The target is the WXG100 family type VII secretion target from Actinophytocola xinjiangensis.

Target sequence: MDIDNGRVAAKTLENLAESEFLQLYTKYNGLMTGFEWEGPDSEAFRQTWASDIKRLFDSLKEVLTNQAMDLMKHVADQEAVSGATTHSASH

Starting minibinder sequence: NRRKKTREKLETQLSRAKEAKKSIKKALKKMARKIDESLRALREEEGGDGDDYARKRAIEAREEARKILLDFIKEL

Backbone model:
């Protein structure tokens, strides 16, 4: 098992998810708040956008961060199993 | 075998990420449906009290919001 590849994959997953979703949210938040639409209906819609969509993106970021940490733990557990297996074979 | 187990773990994490992205798409689609309802009402009121310009501007703004929502869904 290539532990370095597992650690790289976890870091890549964390970086890709954070960078990709930050870029997407920033792009569409700029578009959603940047075109002409005035009045109470626009204000209500944009308030829903700012609260609901941002909250869901923050939750997605948290899920991805926790999943990257779970992958790192899995790699560490695989390393410990490899060490235990090698030690047992030597015994 | 350990490489295979690490690959399976990564695949599970990607599946969970896809599920979370589906939640965002669902919220965006719900907002798009509300825009569609407003558009339908505005179009059915065509020919009302002399505000064709204001009504067309209201339609154009909501069409822009709808486009932004659908484009966002497509990129997720």
């Amino acid at each position: 098992m290539d532990i370095d590849n597992g650690r790289v994959a976890a870091k890549t997953l964390e970086n890709l998810a954070e960078s990709e979703f930050l870029q997407l949210y920033t792009k569409y938040n700029g578009l959603m708040t940047g075109f002409e639409w005035e009045g109470p209906d626009s204000e209500a819609f944009r308030q829903t956008w700012a609260s609901d969509i941002k909250r869901l993106f923050d939750s997605l970021k948290e899920v991805l961060t926790n999943q990257a940490m779970d992958l790192m733990k899995h790699v560490a557990d695989q390393e410990a199993v490899s060490g235990a297996t090698t030690h047992s074979a030597s015994h | 075998n350990r490489r295979k187990k690490t690959r399976e773990k990564l695949e599970t994490q990607l599946s969970r990420a896809k599920e979370a992205k589906k939640s965002i798409k669902k919220a965006l689609k719900k907002m798009a449906r509300k825009i569609d309802e407003s558009l339908r009402a505005l179009r059915e009121e065509e020919g009302g009290d002399g505000d064709d310009y204001a009504r067309k501007r209201a339609i154009e703004a909501r069409e822009e919001a709808r486009k932004i929502l659908l484009d966002f869904i497509k990129e997720l």

All structures and outcomes here are computed predictions rather than measurements, and real binding may differ.

## Mutant 1: A65F

Benchmarked against the starting design, A65F ranks far lower for predicted binding. Ala65, in the binder's second helix, sits against target Trp37 and Phe45. Phenylalanine keeps both and reaches target Met32, but binder Leu69 loses target Phe45 and binder Leu28 loses target Trp49. The ring probably crowds a spot that suits a small side chain. The starting sequence remains the working design.

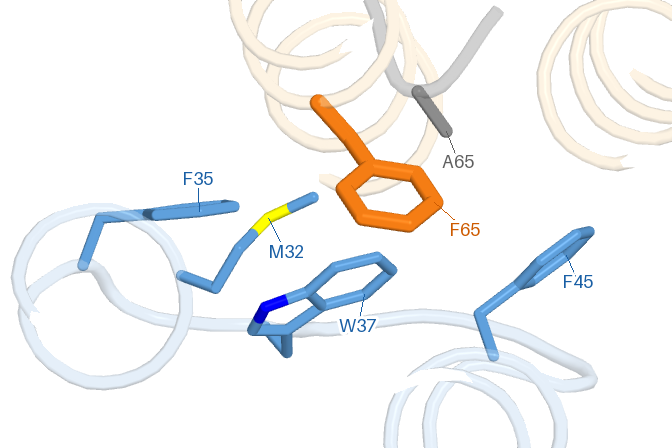
A65F, with the old side chain in gray, the new one in orange, and target Met32, Phe35, Trp37 and Phe45 in blue. Throughout, dashed lines are the polar contacts of just the one model drawn; the text goes by what most predictions agree on, which may be fewer bonds.

## Mutant 2: F72W

The F72W mutant is predicted to be a much worse binder than the working design. Phe72, in the binder's second helix, lies among target Leu24, Tyr28, Trp49 and Phe57. Tryptophan trades Phe57 for target Tyr25 and Ile53, while binder Leu28, Met31 and Leu69 all lose some packing. This suggests that the larger ring fits the hydrophobic pocket only by disturbing the interface around it.

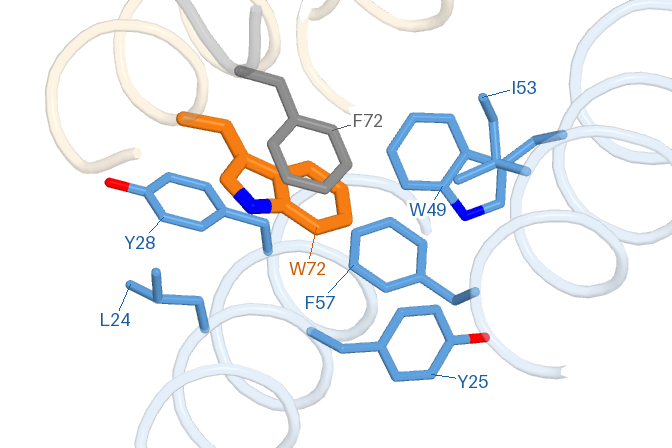
F72W among target Leu24, Tyr25, Tyr28, Trp49, Ile53 and Phe57.

## Mutant 3: K5E, Q13E, A65L

Under K5E, Q13E and A65L, predicted affinity drops sharply. In the working design, first-helix Lys5 only grazes target Gln78, and Gln13 hydrogen bonds to the backbone of target Gln67. The mutant cannot be placed reliably, so its contacts are unknown. Leucine at binder position 65 may crowd target Trp37 and Phe45, as phenylalanine seems to, but the new negative charges could also contribute.

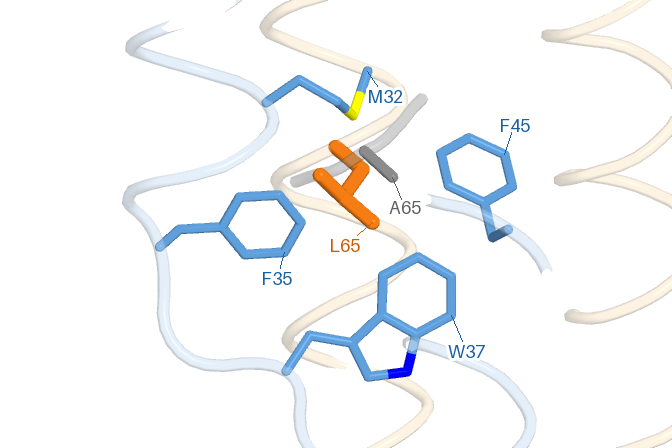
A65L laid onto the working design's pose, beside target Met32, Phe35, Trp37 and Phe45.

## Mutant 4: L10F

Compared with the working design, L10F ranks about equally for predicted binding. Leu10, in the binder's first helix, is at the edge of contact with target Ala9 and Leu13. Phenylalanine settles against both, and binder Thr6 gains a hydrogen bond to target His74. The added contacts bring no clear benefit, and Leu10 stays.

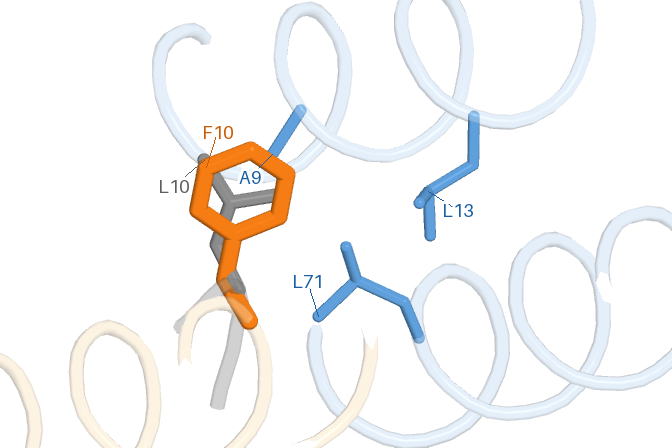
L10F with target Ala9, Leu13 and Leu71.

## Mutant 5: F72Y

The F72Y mutant is expected to be about as good a binder as the working design. Tyrosine still meets target Leu24, Tyr28 and Trp49, though both it and binder Ile24 are out of contact with target Phe57. The pocket apparently tolerates a hydroxyl when the nonpolar ring keeps its size. The mutation is not carried forward.

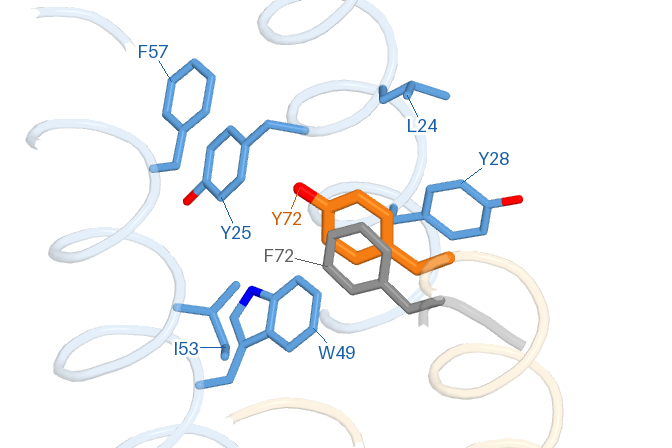
F72Y surrounded by target Leu24, Tyr25, Tyr28, Trp49, Ile53 and Phe57.

## Mutant 6: M31H, A61E, L69F

With M31H, A61E and L69F, modelled affinity falls steeply. In the binder's first helix, Met31 spans target Phe45, Thr48, Trp49 and Ile53, whereas the more polar histidine reaches only Phe45 and Thr48. In the second helix, Phe69 keeps target Met32 and Phe45 but lacks leucine's contact with Trp49.

Binder Glu61 retains alanine's contact with target Trp37, adds target Glu36 and hydrogen bonds to the backbone of target Glu38. Poorer hydrophobic packing plausibly outweighs these gains, though no single mutation can be blamed.

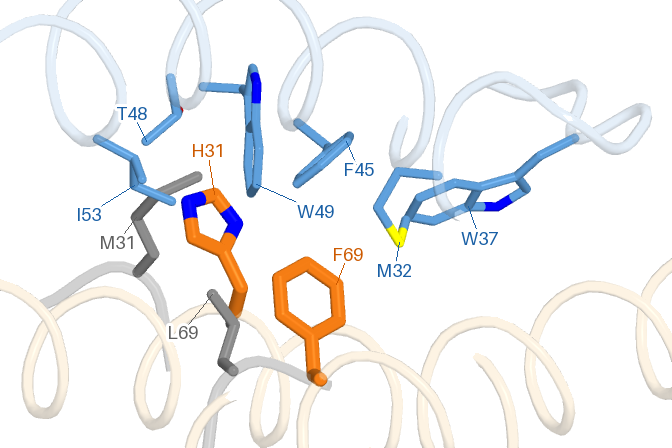
M31H and L69F with target Met32, Trp37, Phe45, Thr48, Trp49 and Ile53.

## Mutant 7: A20E, A58D, F72L

Set against the working design, the mutant carrying A20E, A58D and F72L ranks higher for predicted binding. Ala20, in the binder's first helix, touches only target Leu60. The longer glutamate lies along target Leu60 and Val63 and hydrogen bonds to Ser59, a reasonable match for a site where nonpolar and polar surface meet.

Binder Leu72 keeps all of phenylalanine's partners, so an aromatic ring appears unnecessary there. Nearby, binder Ile68 gains target Tyr28 and binder Leu76 gains target Leu24, although binder Leu69 loses target Trp49. Binder position 58 makes no lasting contact before or after. The individual contributions cannot be separated, and all three mutations enter the working design.

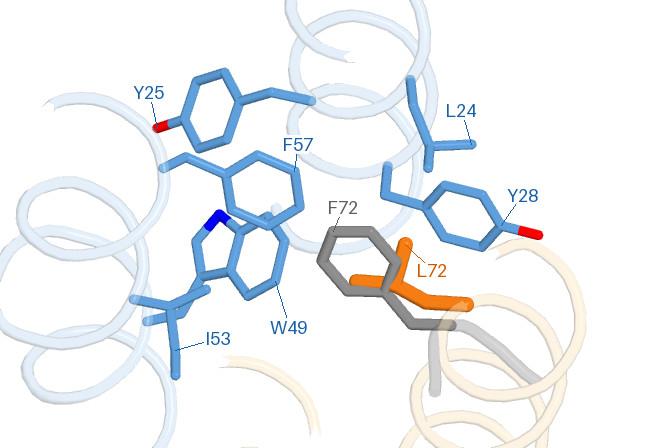
F72L among target Leu24, Tyr25, Tyr28, Trp49, Ile53 and Phe57.

## Mutant 8: A17V

The A17V mutant is predicted to be a better binder than the working design. Ala17, in the binder's first helix, only brushes target Leu60, Val63, Leu64 and Gln67. Valine rests on Leu64, and its extra methyl groups probably fill a small hydrophobic gap. Binder Leu10 and Arg16 also pick up target Leu71 and Val63, respectively, while binder Lys9 and Lys21 lose some packing. A17V joins the working design.

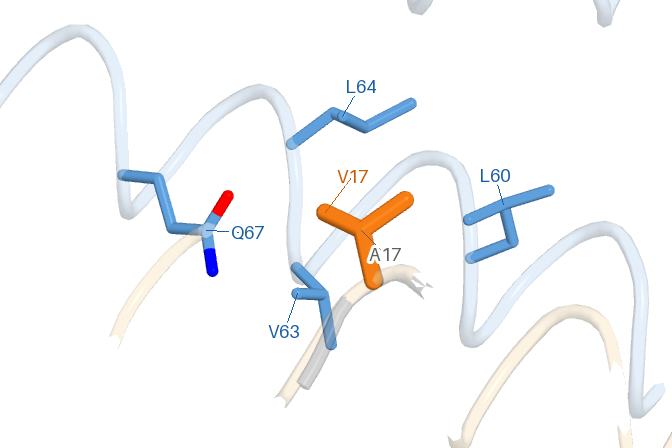
A17V facing target Leu60, Val63, Leu64 and Gln67.

## Mutant 9: L72K

Under L72K, computed affinity goes down by a wide margin. Binder Leu72 is nestled among target Leu24, Tyr28, Trp49 and Phe57, and with lysine no dependable model of the complex emerges. The likely cost is stripping water from a charged group to put it in a largely nonpolar pocket.

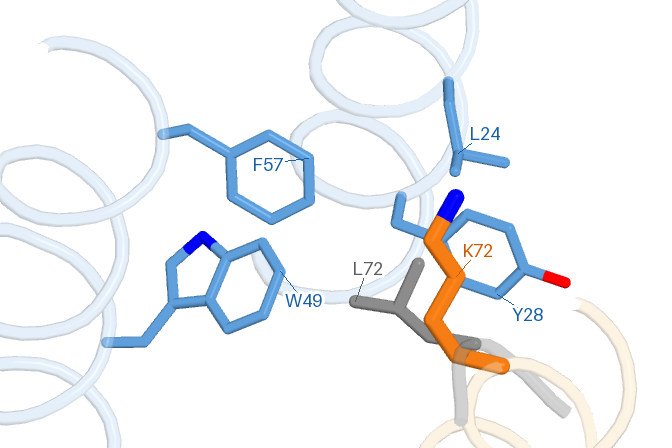
L72K overlaid on the working design's pose, with target Leu24, Tyr28, Trp49 and Phe57.

## Mutant 10: L72Q

Benchmarked against the working design, L72Q ranks far lower for predicted binding. The binder's placement is again uncertain, leaving no new contacts to compare with leucine's. Glutamine is uncharged and close to leucine in size, which suggests that replacing this hydrophobic side chain with a polar one is costly even without a charge.

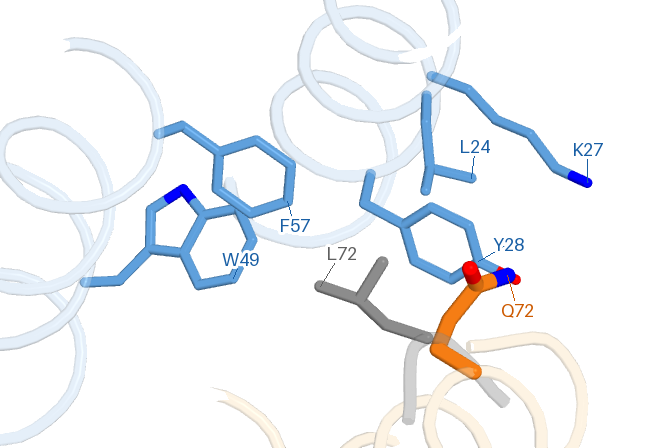
L72Q laid onto the working design's pose, with target Leu24, Lys27, Tyr28, Trp49 and Phe57.

## Mutant 11: Q13L

The Q13L mutant is expected to be a worse binder than the working design. Binder Gln13 both lies against target Gln67 and hydrogen bonds with it. Leucine keeps the packing and adds target Leu13, but the hydrogen bonds disappear, as does the contact between binder Leu10 and target Leu71. Extra nonpolar surface seems a poor exchange for that polar pairing.

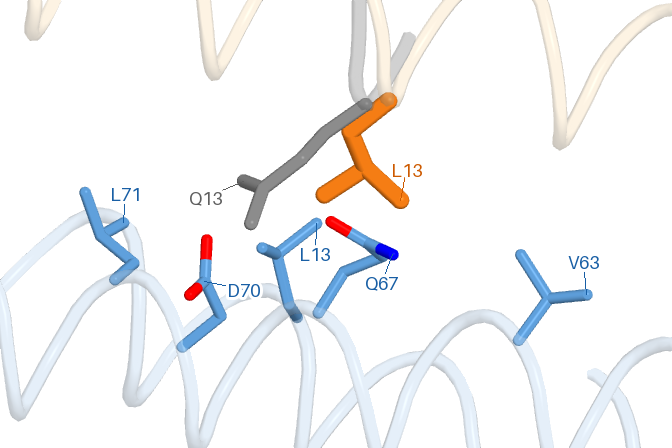
Q13L near target Leu13, Val63, Gln67, Asp70 and Leu71.

## Mutant 12: K9R, L10V, I35M

With K9R, L10V and I35M, predicted affinity holds roughly steady. All three are conservative changes in the binder's first helix. Arg9 preserves lysine's salt bridge to target Asp70 and its contact with His74, and Met35 covers target Trp37 and Phe45 as isoleucine does. Binder Val10 keeps target Leu71 and adds Ile3 and Ala9. Other contacts come and go, but similar chemistry appears to do a similar job. None of these mutations is kept.

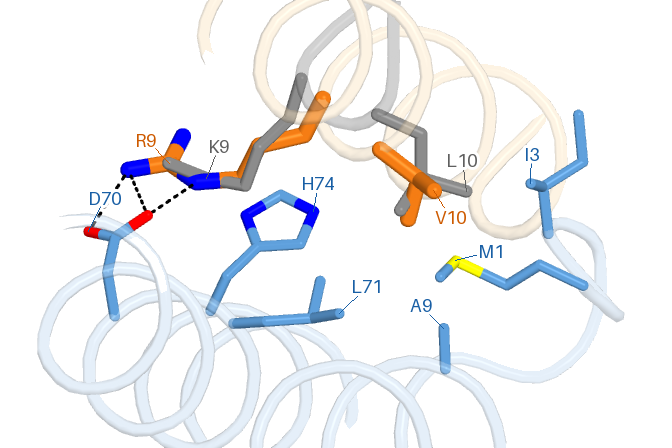
K9R and L10V with target Met1, Ile3, Ala9, Asp70, Leu71 and His74.

## Mutant 13: L10R, R62Y, L72I

Compared with the working design, the combination of L10R, R62Y and L72I ranks lower for predicted binding. Binder Arg10 gives up target Leu71 and only skims Met1, while neighboring binder Lys9 loses its salt bridge to target Asp70. In the second helix, Tyr62 stays on target Trp37 but replaces arginine's salt bridge to target Asp41 with a hydrogen bond. Binder Ile72, branched closer to the backbone than leucine, misses target Leu24 and Phe57. Any of these losses could matter.

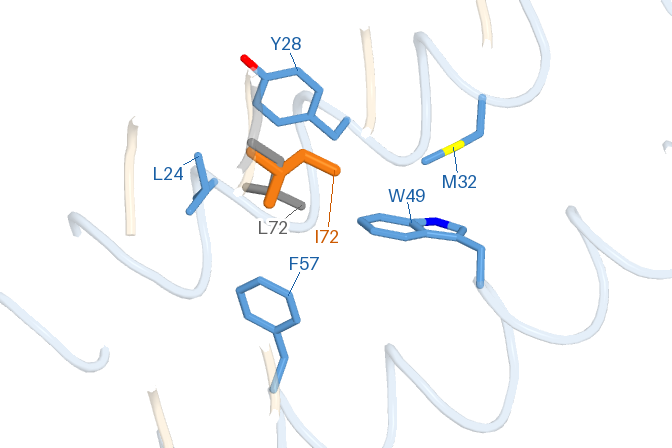
L72I among target Leu24, Tyr28, Met32, Trp49 and Phe57.

## Mutant 14: L72D

The L72D mutant is predicted to be a far worse binder than the working design. It yields no trustworthy bound structure. Aspartate is short and negatively charged, and probably cannot replace leucine against target Leu24, Tyr28, Trp49 and Phe57. Together with L72K, this points to a pocket that disfavors either charge.

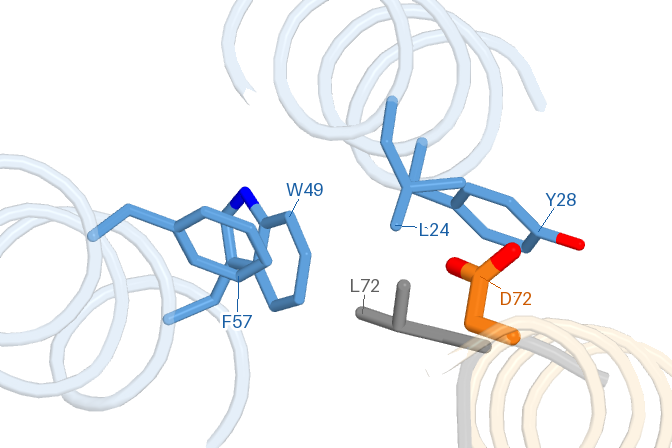
L72D placed on the working design's pose, with target Leu24, Tyr28, Trp49 and Phe57.

## Mutant 15: I68L

Under I68L, modelled affinity stays about level. Ile68, in the binder's second helix, covers target Tyr28, Leu31, Met32 and Phe35. Leucine retains all but Tyr28, and binder Leu28 loses target Trp49 at no evident cost. The patch facing position 68 seems to accept either branching pattern. The working design keeps Ile68.

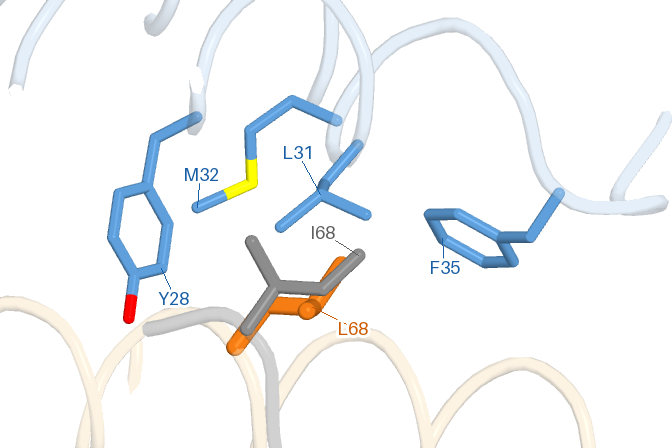
I68L against target Tyr28, Leu31, Met32 and Phe35.

## Mutant 16: L10K, A27D, E75K

Set against the working design, the mutant with L10K, A27D and E75K ranks far lower for predicted binding. Its position on the target is unresolved, so only the old contacts offer clues. Glu75, late in the binder's second helix, forms a salt bridge with target Lys27 and a hydrogen bond with Tyr28, and a lysine there would face a like charge. Binder Ala27 sits just off target Ile53 and Leu56, and binder Leu10 meets target Leu71, so the other mutations bring charge near nonpolar surface. Which effect dominates is unknown.

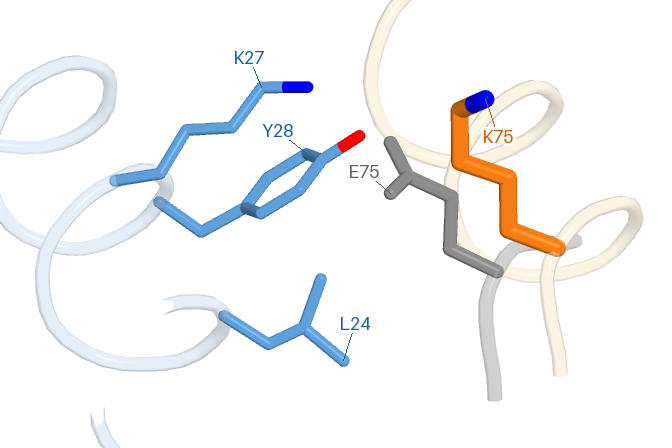
E75K overlaid on the working design's pose, beside target Leu24, Lys27 and Tyr28.

## Mutant 17: L28K

The L28K mutant is expected to be a much worse binder than the working design. Leu28, in the binder's first helix, presses against target Trp49 and Ile53. Lysine leaves both and only grazes target Leu56. The binder shifts, gaining some second-helix contacts while its Thr6, Lys9 and Gln13 lose polar links to target His74, Asp70 and Gln67, respectively. The shift may reflect the cost of burying a charge.

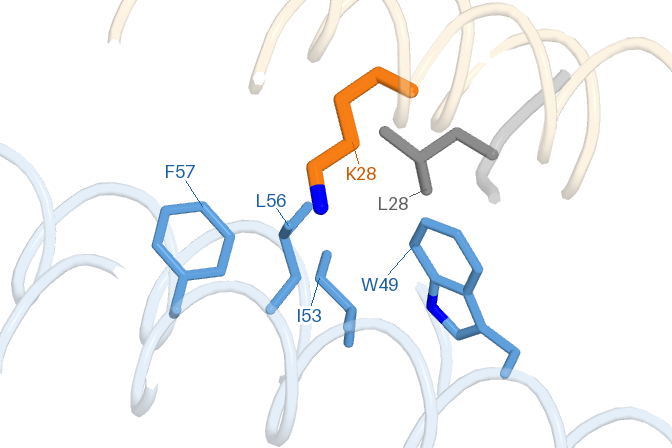
L28K with target Trp49, Ile53, Leu56 and Phe57.

## What the predictions favor

The best design overall is mutant 8, which carries A17V, A20E, A58D and F72L. It ranks far above the starting design for predicted binding, and its interface is modelled with confidence.

Final sequence: NRRKKTREKLETQLSRVKEEKKSIKKALKKMARKIDESLRALREEEGGDGDDYARKRDIEAREEARKILLDLIKEL

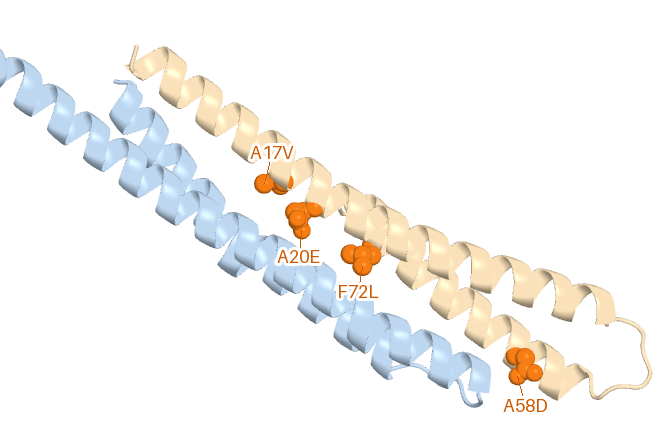
The final complex, with the target in pale blue, the binder in pale orange and side chains that differ from the start as orange spheres.

The predictions favor two helices that present a close-fitting hydrophobic face. Binder Ile24, Leu28, Met31 and Ile35 cover the target surface from Phe45 to Leu60, while binder Ile68 and Leu69 meet the patch around target Met32. Binder position 72 needs a mostly nonpolar side chain of moderate size for the pocket of target Leu24, Tyr28, Trp49 and Phe57. Leucine, phenylalanine and tyrosine all serve. Size is best judged site by site: valine beats alanine at binder position 17, but alanine is preferred at 65.

Polar contacts border this face. The favored design pairs binder Gln13 with target Gln67 and binder Glu20 with target Ser59, and its Lys9, Arg62 and Glu75 form salt bridges with target Asp70, Asp41 and Lys27, respectively. Of these, only Gln13 is tested by a single mutation.

The clearest things to avoid are a bulky residue at binder position 65, lysine at 28, loss of hydrogen bonding at 13, and tryptophan, glutamine or a charge at 72.